The target was a DNA-binding helix-turn-helix protein from Corynebacterium.

Target sequence: MDEQGIIPTLSLQQRMRIAREHLGLTQAKMARQIGISRATYASTEQGVRQPRPEELATLAAVTGISQHWLETGEMEKGEQ

Starting nanobody, numbered sequentially along the chain: QVQLVESGGGLVQAGGSLRLSCAASGFTFSIRLTAWFRRAPGKEREFVAAIDSRDGRTFYTDSVKGRFTISRDHAKNTVSLQMNSLRPEDTAVYYCATNSGSGAYTYWGQGTRVTVSA

Predicted structure:
């Protein structure tokens, strides 16, 4: 039972899902764009499989979402 | 004001080539990613290719790998998409988009139409 007032950290898999859903993409469409099967993508979002670094980089490029945030859960220091 | 202007679209036979260009102006911040997206009639917009301005790294959707090449011309402040071995399924309006690296793509061009006939 979670304690009230605890703010849970997002997992890599949750951050991937957030990025995909932000663009309104299904798992099948995201998988196609990064070049893996839908089943493989689904396993990755479930945490059964770890994404390859190049897959995560491509997902970041597809979505425009920070690769650093995807990898770490933290935002880079704001820079111009 | 920020502007992205695409050019180079047109009609081409299957197997042919086209080169699209995206000219950026009015930006007061460093561009991180520049990308091409496309929207085919009746379909959702999809990612095609991107280039990172910091290190020149490129990214491609699987269906265009080996056929399309994204490149950047620093002197002209343009990003180009060389499209070779075109197929009818590449028919779409192609859009250029950019971000600052802090979020999703926020700046978009008006689009340039590419038609690939069988």
């Amino acid at each position: 039972m979670d304690e009230q007032g605890i703010i849970p950290t997002l997992s890599l898999q949750q951050r991937m899902r957030i990025a995909r859903e932000h663009l309104g993409l299904t798992q099948a469409k995201m998988a196609r764009q990064i070049g893996i099967s839908r089943a493989t993508y689904a396993s990755t979002e479930q945490g059964v499989r770890q994404p390859r670094p190049e897959e995560l980089a491509t997902l970041a490029a597809v979505t425009g979402i920070s690769q650093h945030w995807l990898e770490t859960g933290e935002m880079e220091k704001g820079e111009q | 004001q920020v502007q992205l202007v695409e050019s180079g679209g047109g009609l081409v036979q299957a197997g042919g080539s086209l080169r699209l260009s995206c000219a950026a102006s009015g930006f007061t911040f460093s561009i991180r990613l520049t990308a091409w997206f496309r929207r085919a009639p009746g379909k959702e917009r999809e990612f095609v290719a991107a280039i990172d301005s910091r290190d020149g790294r490129t990214f491609y959707t699987d269906s265009v790998k080996g056929r399309f090449t994204i490149s950047r011309d620093h002197a002209k402040n343009t990003v180009s998409l060389q499209m070779n071995s075109l197929r009818p399924e590449d028919t779409a309006v192609y859009y250029c988009a950019t971000n600052s690296g802090s979020g999703a793509y926020t700046y978009w061009g008006q689009g340039t139409r590419v038609t690939v006939s069988a």

All structures and binding effects described here were computed, and none was measured.

## Mutant 1: R57L

R57L, in the binder's CDR2, was predicted to be strongly destabilizing for binding. The arginine had only grazed target E54, A57 and Q67, yet with leucine the binder could not be placed reliably. Such light contacts did not explain so large a loss, although a positive charge near the acidic E54 may have mattered. The starting sequence remained the working design.

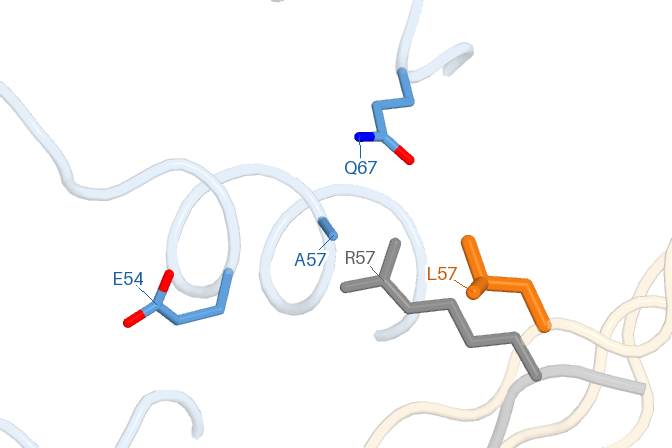
R57L is shown near target E54, A57 and Q67, with the old side chain gray, the new one orange and target residues blue. These views use one predicted model apiece and draw its polar contacts as dashes; the text follows the consensus of the predictions, so the two can differ.

## Mutant 2: L33Y, S102G, G103L

With L33Y in CDR1 and S102G and G103L in CDR3, the modelled interface was better than the working design's. Binder L33 had just reached target A60, A61 and G64, whereas the larger tyrosine packed against all three. Binder G102 made a backbone-to-backbone hydrogen bond with target S66, perhaps helped by glycine's flexibility, while L103 stayed peripheral.

Among other shifts, binder F37 gained packing against target L23, and binder F47 lost it against target A61. No single mutation could be credited, and all three were carried forward.

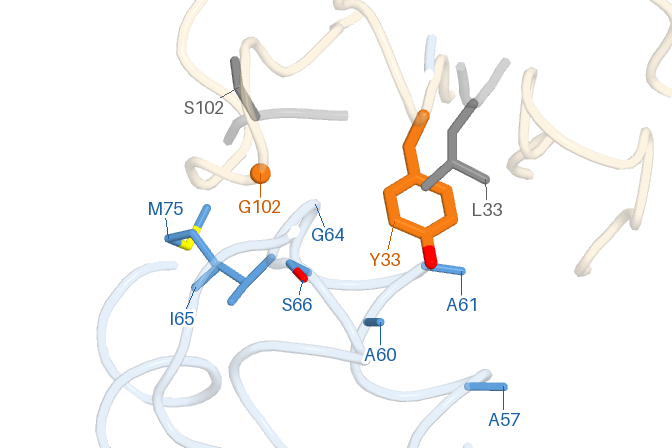
L33Y and S102G are shown with target A57, A60, A61, G64, I65, S66 and M75.

## Mutant 3: S30K, G102Q, A104L

The binder bearing S30K, G102Q and A104L was expected to stick less well than the working design. In CDR1, K30 found no lasting partner. In CDR3, Q102 traded the backbone bond to target S66 for packing against target M75, and L104 added target T63 to the alanine's contacts with H22 and I65. The lost bond may have outweighed the added packing, but the effects were not separated.

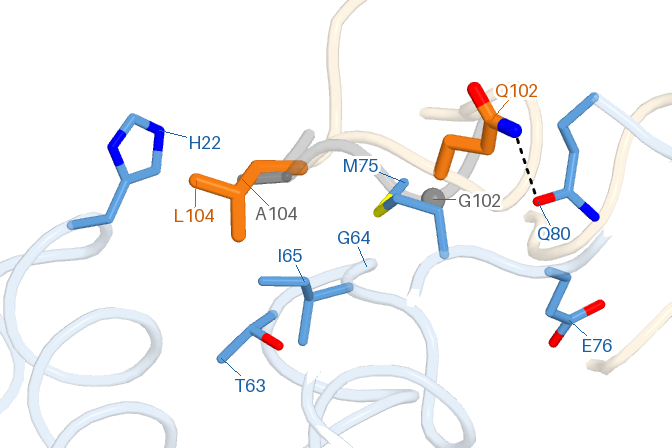
A104L and G102Q are shown with target residues including H22, T63, I65 and M75.

## Mutant 4: I31P

I31P, in CDR1, left predicted affinity about where it was. Neither residue made a lasting contact with the target, and the loop apparently tolerated proline's restricted backbone. The working design kept I31.

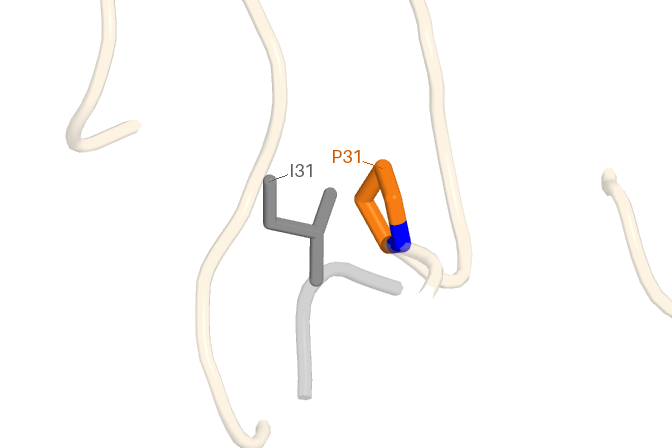
I31P is shown with no target residue close enough to be drawn.

## Mutant 5: S30G

For the S30G mutant, computed binding was essentially unchanged. The binder's serine had only brushed target Q80, so there seemed little to lose when glycine gave up that contact. The mutation was not kept.

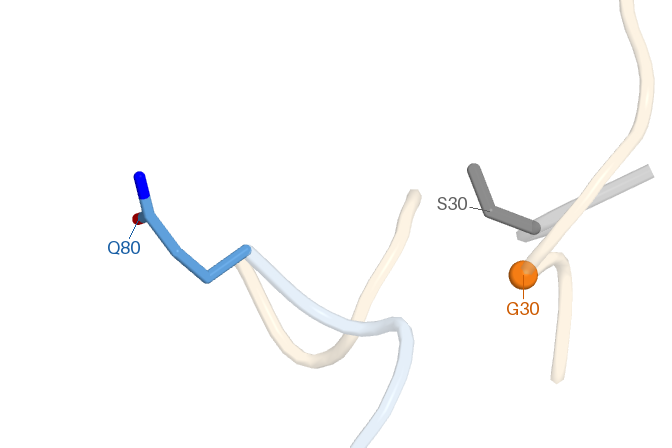
S30G is shown with target Q80.

## Mutant 6: A104S

The predicted verdict on A104S, in CDR3, was neutral for binding. Alanine had rested against target H22 and I65. Serine kept the I65 contact and formed a hydrogen bond to the backbone of target T63.

Meanwhile, binder G102 lost its backbone bond to target S66, and binder Y105 lost both its packing against target A61 and its backbone bond to target T63. Gains and losses plausibly cancelled, and A104 stayed.

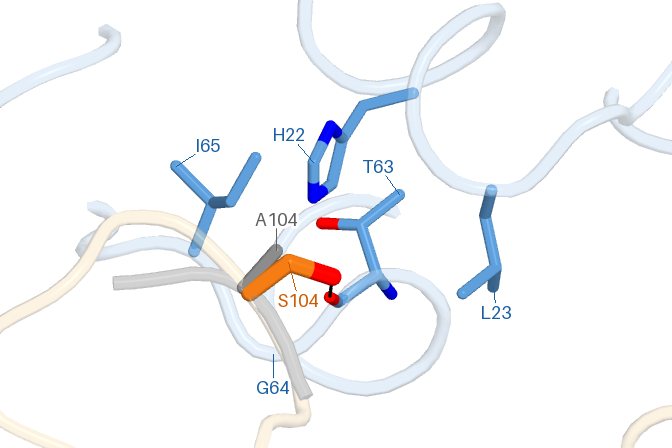
A104S is shown with target H22, L23, T63, G64 and I65.

## Mutant 7: S30D

With S30D, the modelled interface was about as good as the working design's. A glancing contact with target Q80 became one with target G78. The new negative charge formed no salt bridge and seemed to matter little at this edge of the interface. The binder kept S30.

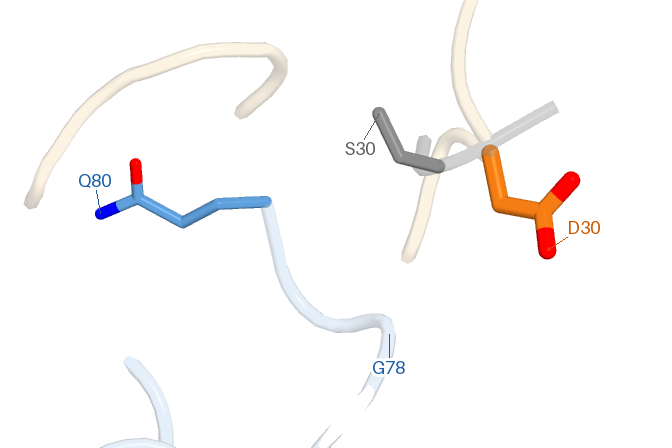
S30D is shown with target G78 and Q80.

## Mutant 8: L103Y

The binder bearing L103Y in CDR3 was predicted to stick about as well as the working design. Leucine had skimmed target G64 and I65, while tyrosine lay against target Q80. That residue ended the target chain shown and may have been too mobile to offer useful packing. L103 was retained.

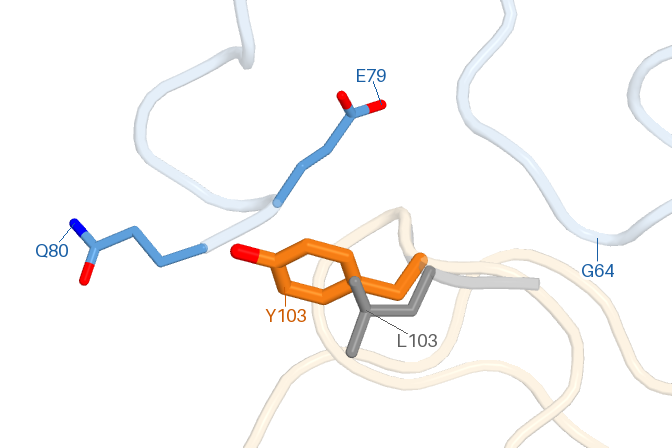
L103Y is shown with target G64, E79 and Q80.

## Mutant 9: F59D

F59D, in CDR2, greatly diminished predicted affinity. The phenylalanine ring had covered A57, T58 and A61 on a target helix, and the mutant had no dependable binding arrangement. Aspartate probably fared badly because it removed a broad nonpolar surface and put a charge against a largely hydrophobic patch. The working design kept F59.

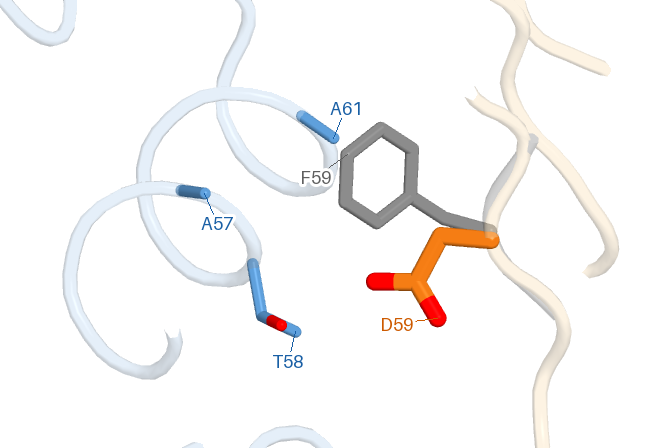
F59D, laid onto the earlier design's pose, is shown with target A57, T58 and A61.

## Mutant 10: G101L, A104Y, Y105H

For the CDR3 mutant combining G101L, A104Y and Y105H, computed binding deteriorated sharply. Binder Y105 had packed along target A61 through G64 and hydrogen-bonded to the backbone at A61 and T63. Binder A104 had sat against target H22 and I65, and binder G101 had grazed target M75.

The new complex was too uncertain to assign contacts. Loss of the tyrosine's packing and crowding by two larger side chains were both plausible causes. None of the three was kept.

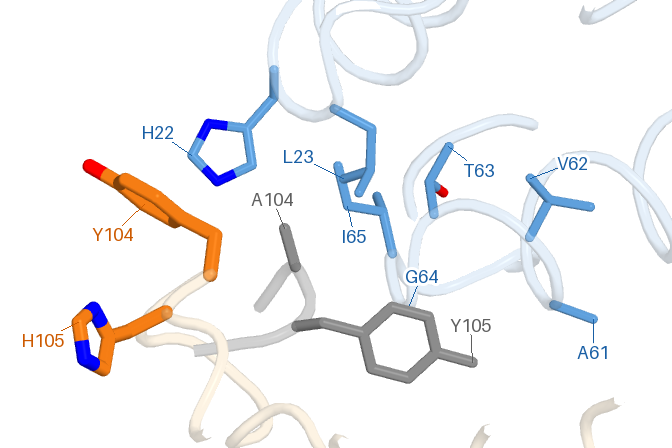
A104Y and Y105H, laid onto the earlier design's pose, are shown with target H22, L23 and A61 through I65.

## Mutant 11: S30G, F59Y, A104K

Together, S30G, F59Y and A104K were predicted to destabilize binding. Binder Y59 covered the same target residues as phenylalanine, and S30G alone had been neutral on this working design. Binder K104 made only loose contacts where alanine had packed, and its neighbour Y105 lost the backbone bond to target T63. The long, charged lysine was therefore the likeliest cause, though it was not tested alone. The set was dropped.

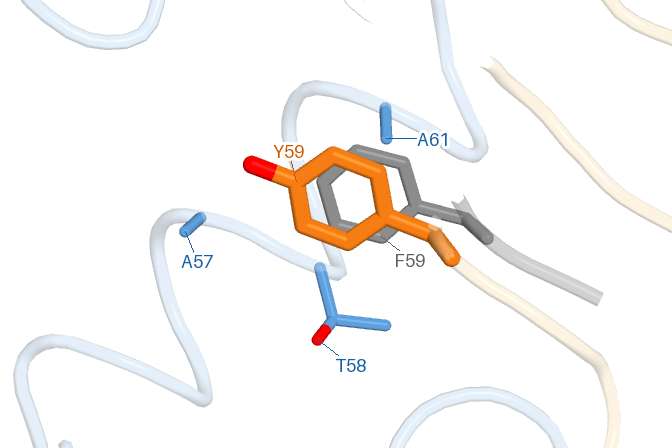
F59Y is shown with target A57, T58 and A61.

## Mutant 12: N99S

With N99S in CDR3, the modelled interface was better than the working design's. Like asparagine, serine packed against target G64 and hydrogen-bonded to its backbone. Further along the loop, the backbone bond to target S66 moved from binder G102 to G101. The shorter side chain may have let the loop settle more favorably while preserving its polar contact. N99S joined the working design.

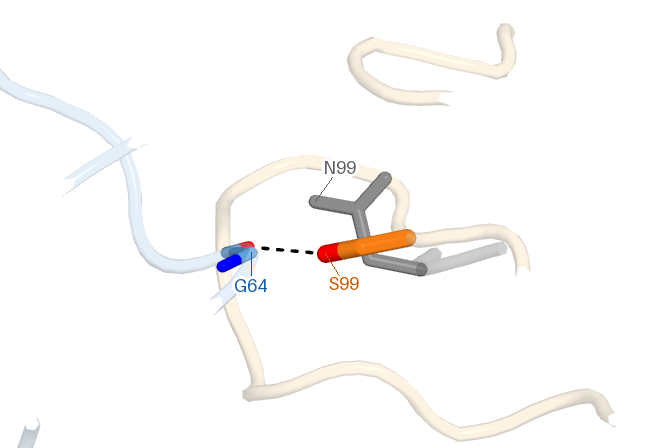
N99S is shown with target G64.

## Mutant 13: S30G

The binder bearing S30G, now alongside S99, was expected to stick less well than the working design. Position 30 merely exchanged a faint contact with target G78 for one with Q80. However, binder R32 lost its salt bridge to target E79, and binder G101 lost its backbone bond to target S66. The cost of this previously neutral mutation thus appeared indirect and dependent on the surrounding sequence. S30 stayed.

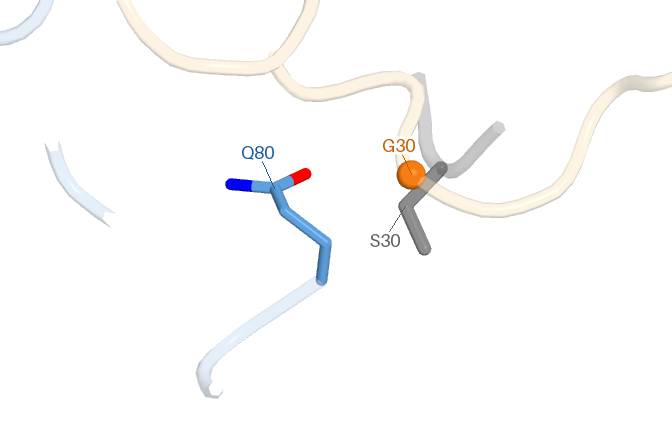
S30G is shown with target Q80.

## Mutant 14: S30G, G101N, A104G

With S30G, G101N and A104G together, predicted affinity was roughly retained. Binder G30 had no stable partner. Binder N101 packed against target E79 and Q80 and hydrogen-bonded to the Q80 backbone, while the bond to target S66 passed back to binder G102. Binder G104 exchanged alanine's packing for a backbone bond with target G64. The new bonds may have offset the losses, and the working design was left as it was.

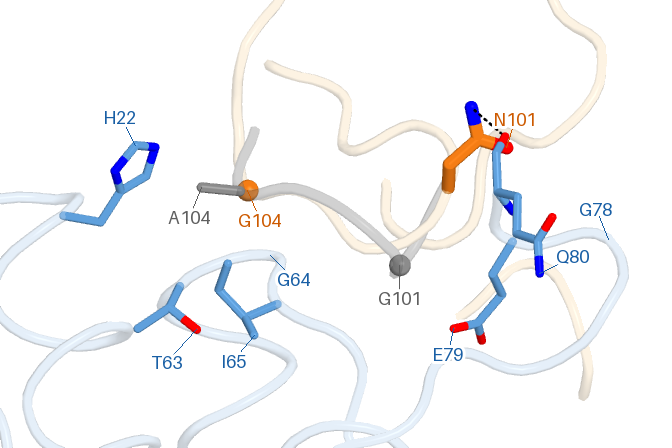
A104G and G101N are shown with target residues including H22, G64, I65, E79 and Q80.

## Mutant 15: G101N

For G101N alone, computed binding deteriorated. The binder's asparagine only brushed target E76 and E79, and glycine's backbone bond to target S66 was lost. Unlike in the preceding mutant, binder G102 did not take over that bond, which may explain the difference. New packing of binder Y105 against target V62 apparently did not compensate, and G101 was kept.

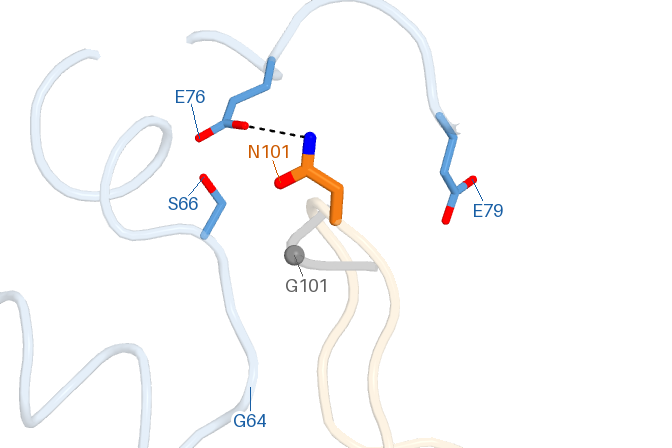
G101N is shown with target G64, S66, E76 and E79.

## Mutant 16: G102E

G102E, in CDR3, was predicted to be destabilizing for binding. Glycine had lightly touched target M75, E79 and Q80. Glutamate packed against M75, but the salt bridge between binder R32 and target E79 disappeared. Its charge may have suited this acidic stretch poorly, or the loop may have needed glycine's freedom, which would also fit the earlier mutant containing G102Q. G102 stayed.

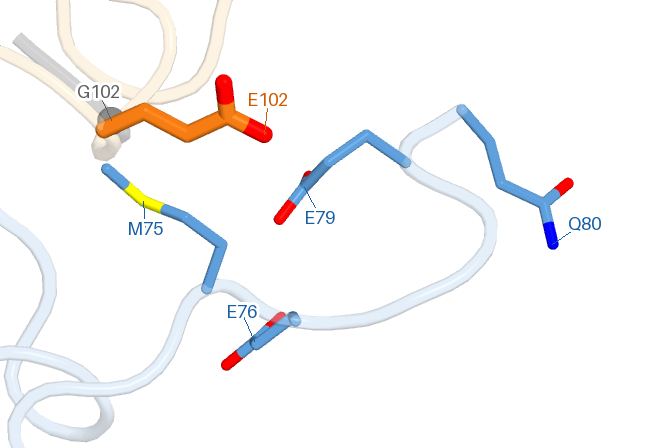
G102E is shown with target M75, E76, E79 and Q80.

## Mutant 17: D55S

With D55S in CDR2, the modelled interface improved on the working design's. Neither residue held a steady contact with the target, so direct contacts did not explain the gain. Elsewhere, binder Y33 gained packing against target S66, and binder Y105 against target V62. Removing a negative charge may have eased the approach to an acidic target or subtly repositioned the binder. D55S was carried forward.

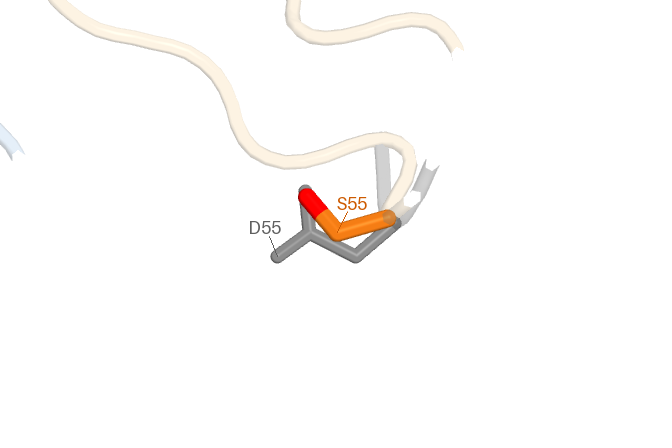
D55S is shown with no target residue close enough to be drawn.

## Mutant 18: Y33P, S99Q, A104V

The binder bearing Y33P, S99Q and A104V was predicted to stick far less well than the working design, and no trustworthy complex emerged. Proline removed the ring that had covered target A60, A61, G64 and S66. Glutamine lengthened the side chain that had bonded to target G64, and valine added branching where alanine had met target H22 and I65. Any of these could have contributed, and none was kept.

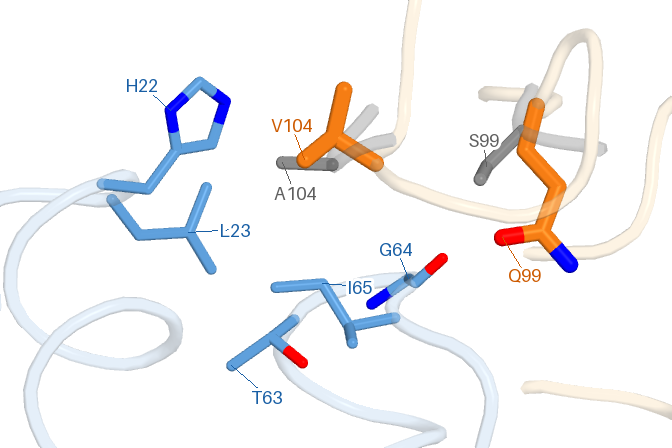
A104V and S99Q are shown with target H22, L23, T63, G64 and I65.

## What the predictions favored

The best design carried L33Y, D55S, N99S, S102G and G103L. It was predicted to bind far better than the start, with a confidently modelled interface.

Final sequence: QVQLVESGGGLVQAGGSLRLSCAASGFTFSIRYTAWFRRAPGKEREFVAAIDSRSGRTFYTDSVKGRFTISRDHAKNTVSLQMNSLRPEDTAVYYCATSSGGLAYTYWGQGTRVTVSA

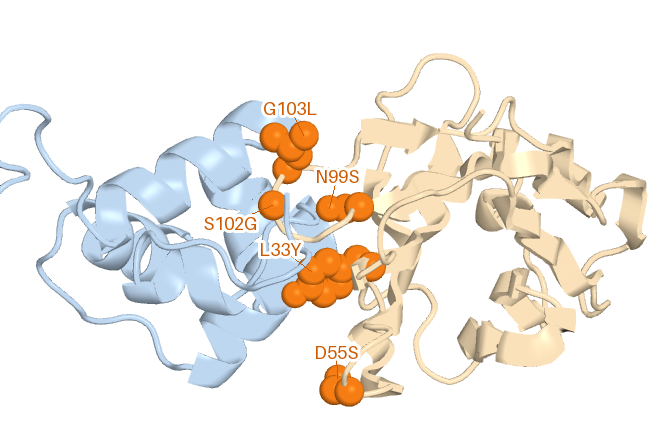
The whole final complex is shown with the target pale blue, the binder pale orange and the side chains that differ from the start as orange spheres.

The predictions favored aromatic side chains at binder positions 33, 59 and 105, spread over the mostly small residues of the target from A57 to S66. They also favored a compact CDR3 able to bond to the target's backbone, with serine at 99 meeting target G64 and glycines at 101 and 102 meeting target S66 and E79. A small residue suited binder position 104, beside target H22 and I65. Serine could replace alanine there, whereas every mutant with a larger residue fared worse, though always in combination with other mutations.

Around this core, binder R32, E44, R54 and R57 formed salt bridges with target E79, K29, E76 and E54, respectively, although only R57 was probed. Framework residues F37, F47 and T61 added contacts with target L23, Q33 and V62. Serine was preferred to aspartate at binder position 55, while single mutations at 30, 31 and 103 brought no gain.

The predictions argued most strongly against an acid in place of binder F59 and a leucine in place of R57. They also disfavored replacing glycine 101 or 102 on its own, where added packing did not make up for a lost backbone bond or salt bridge.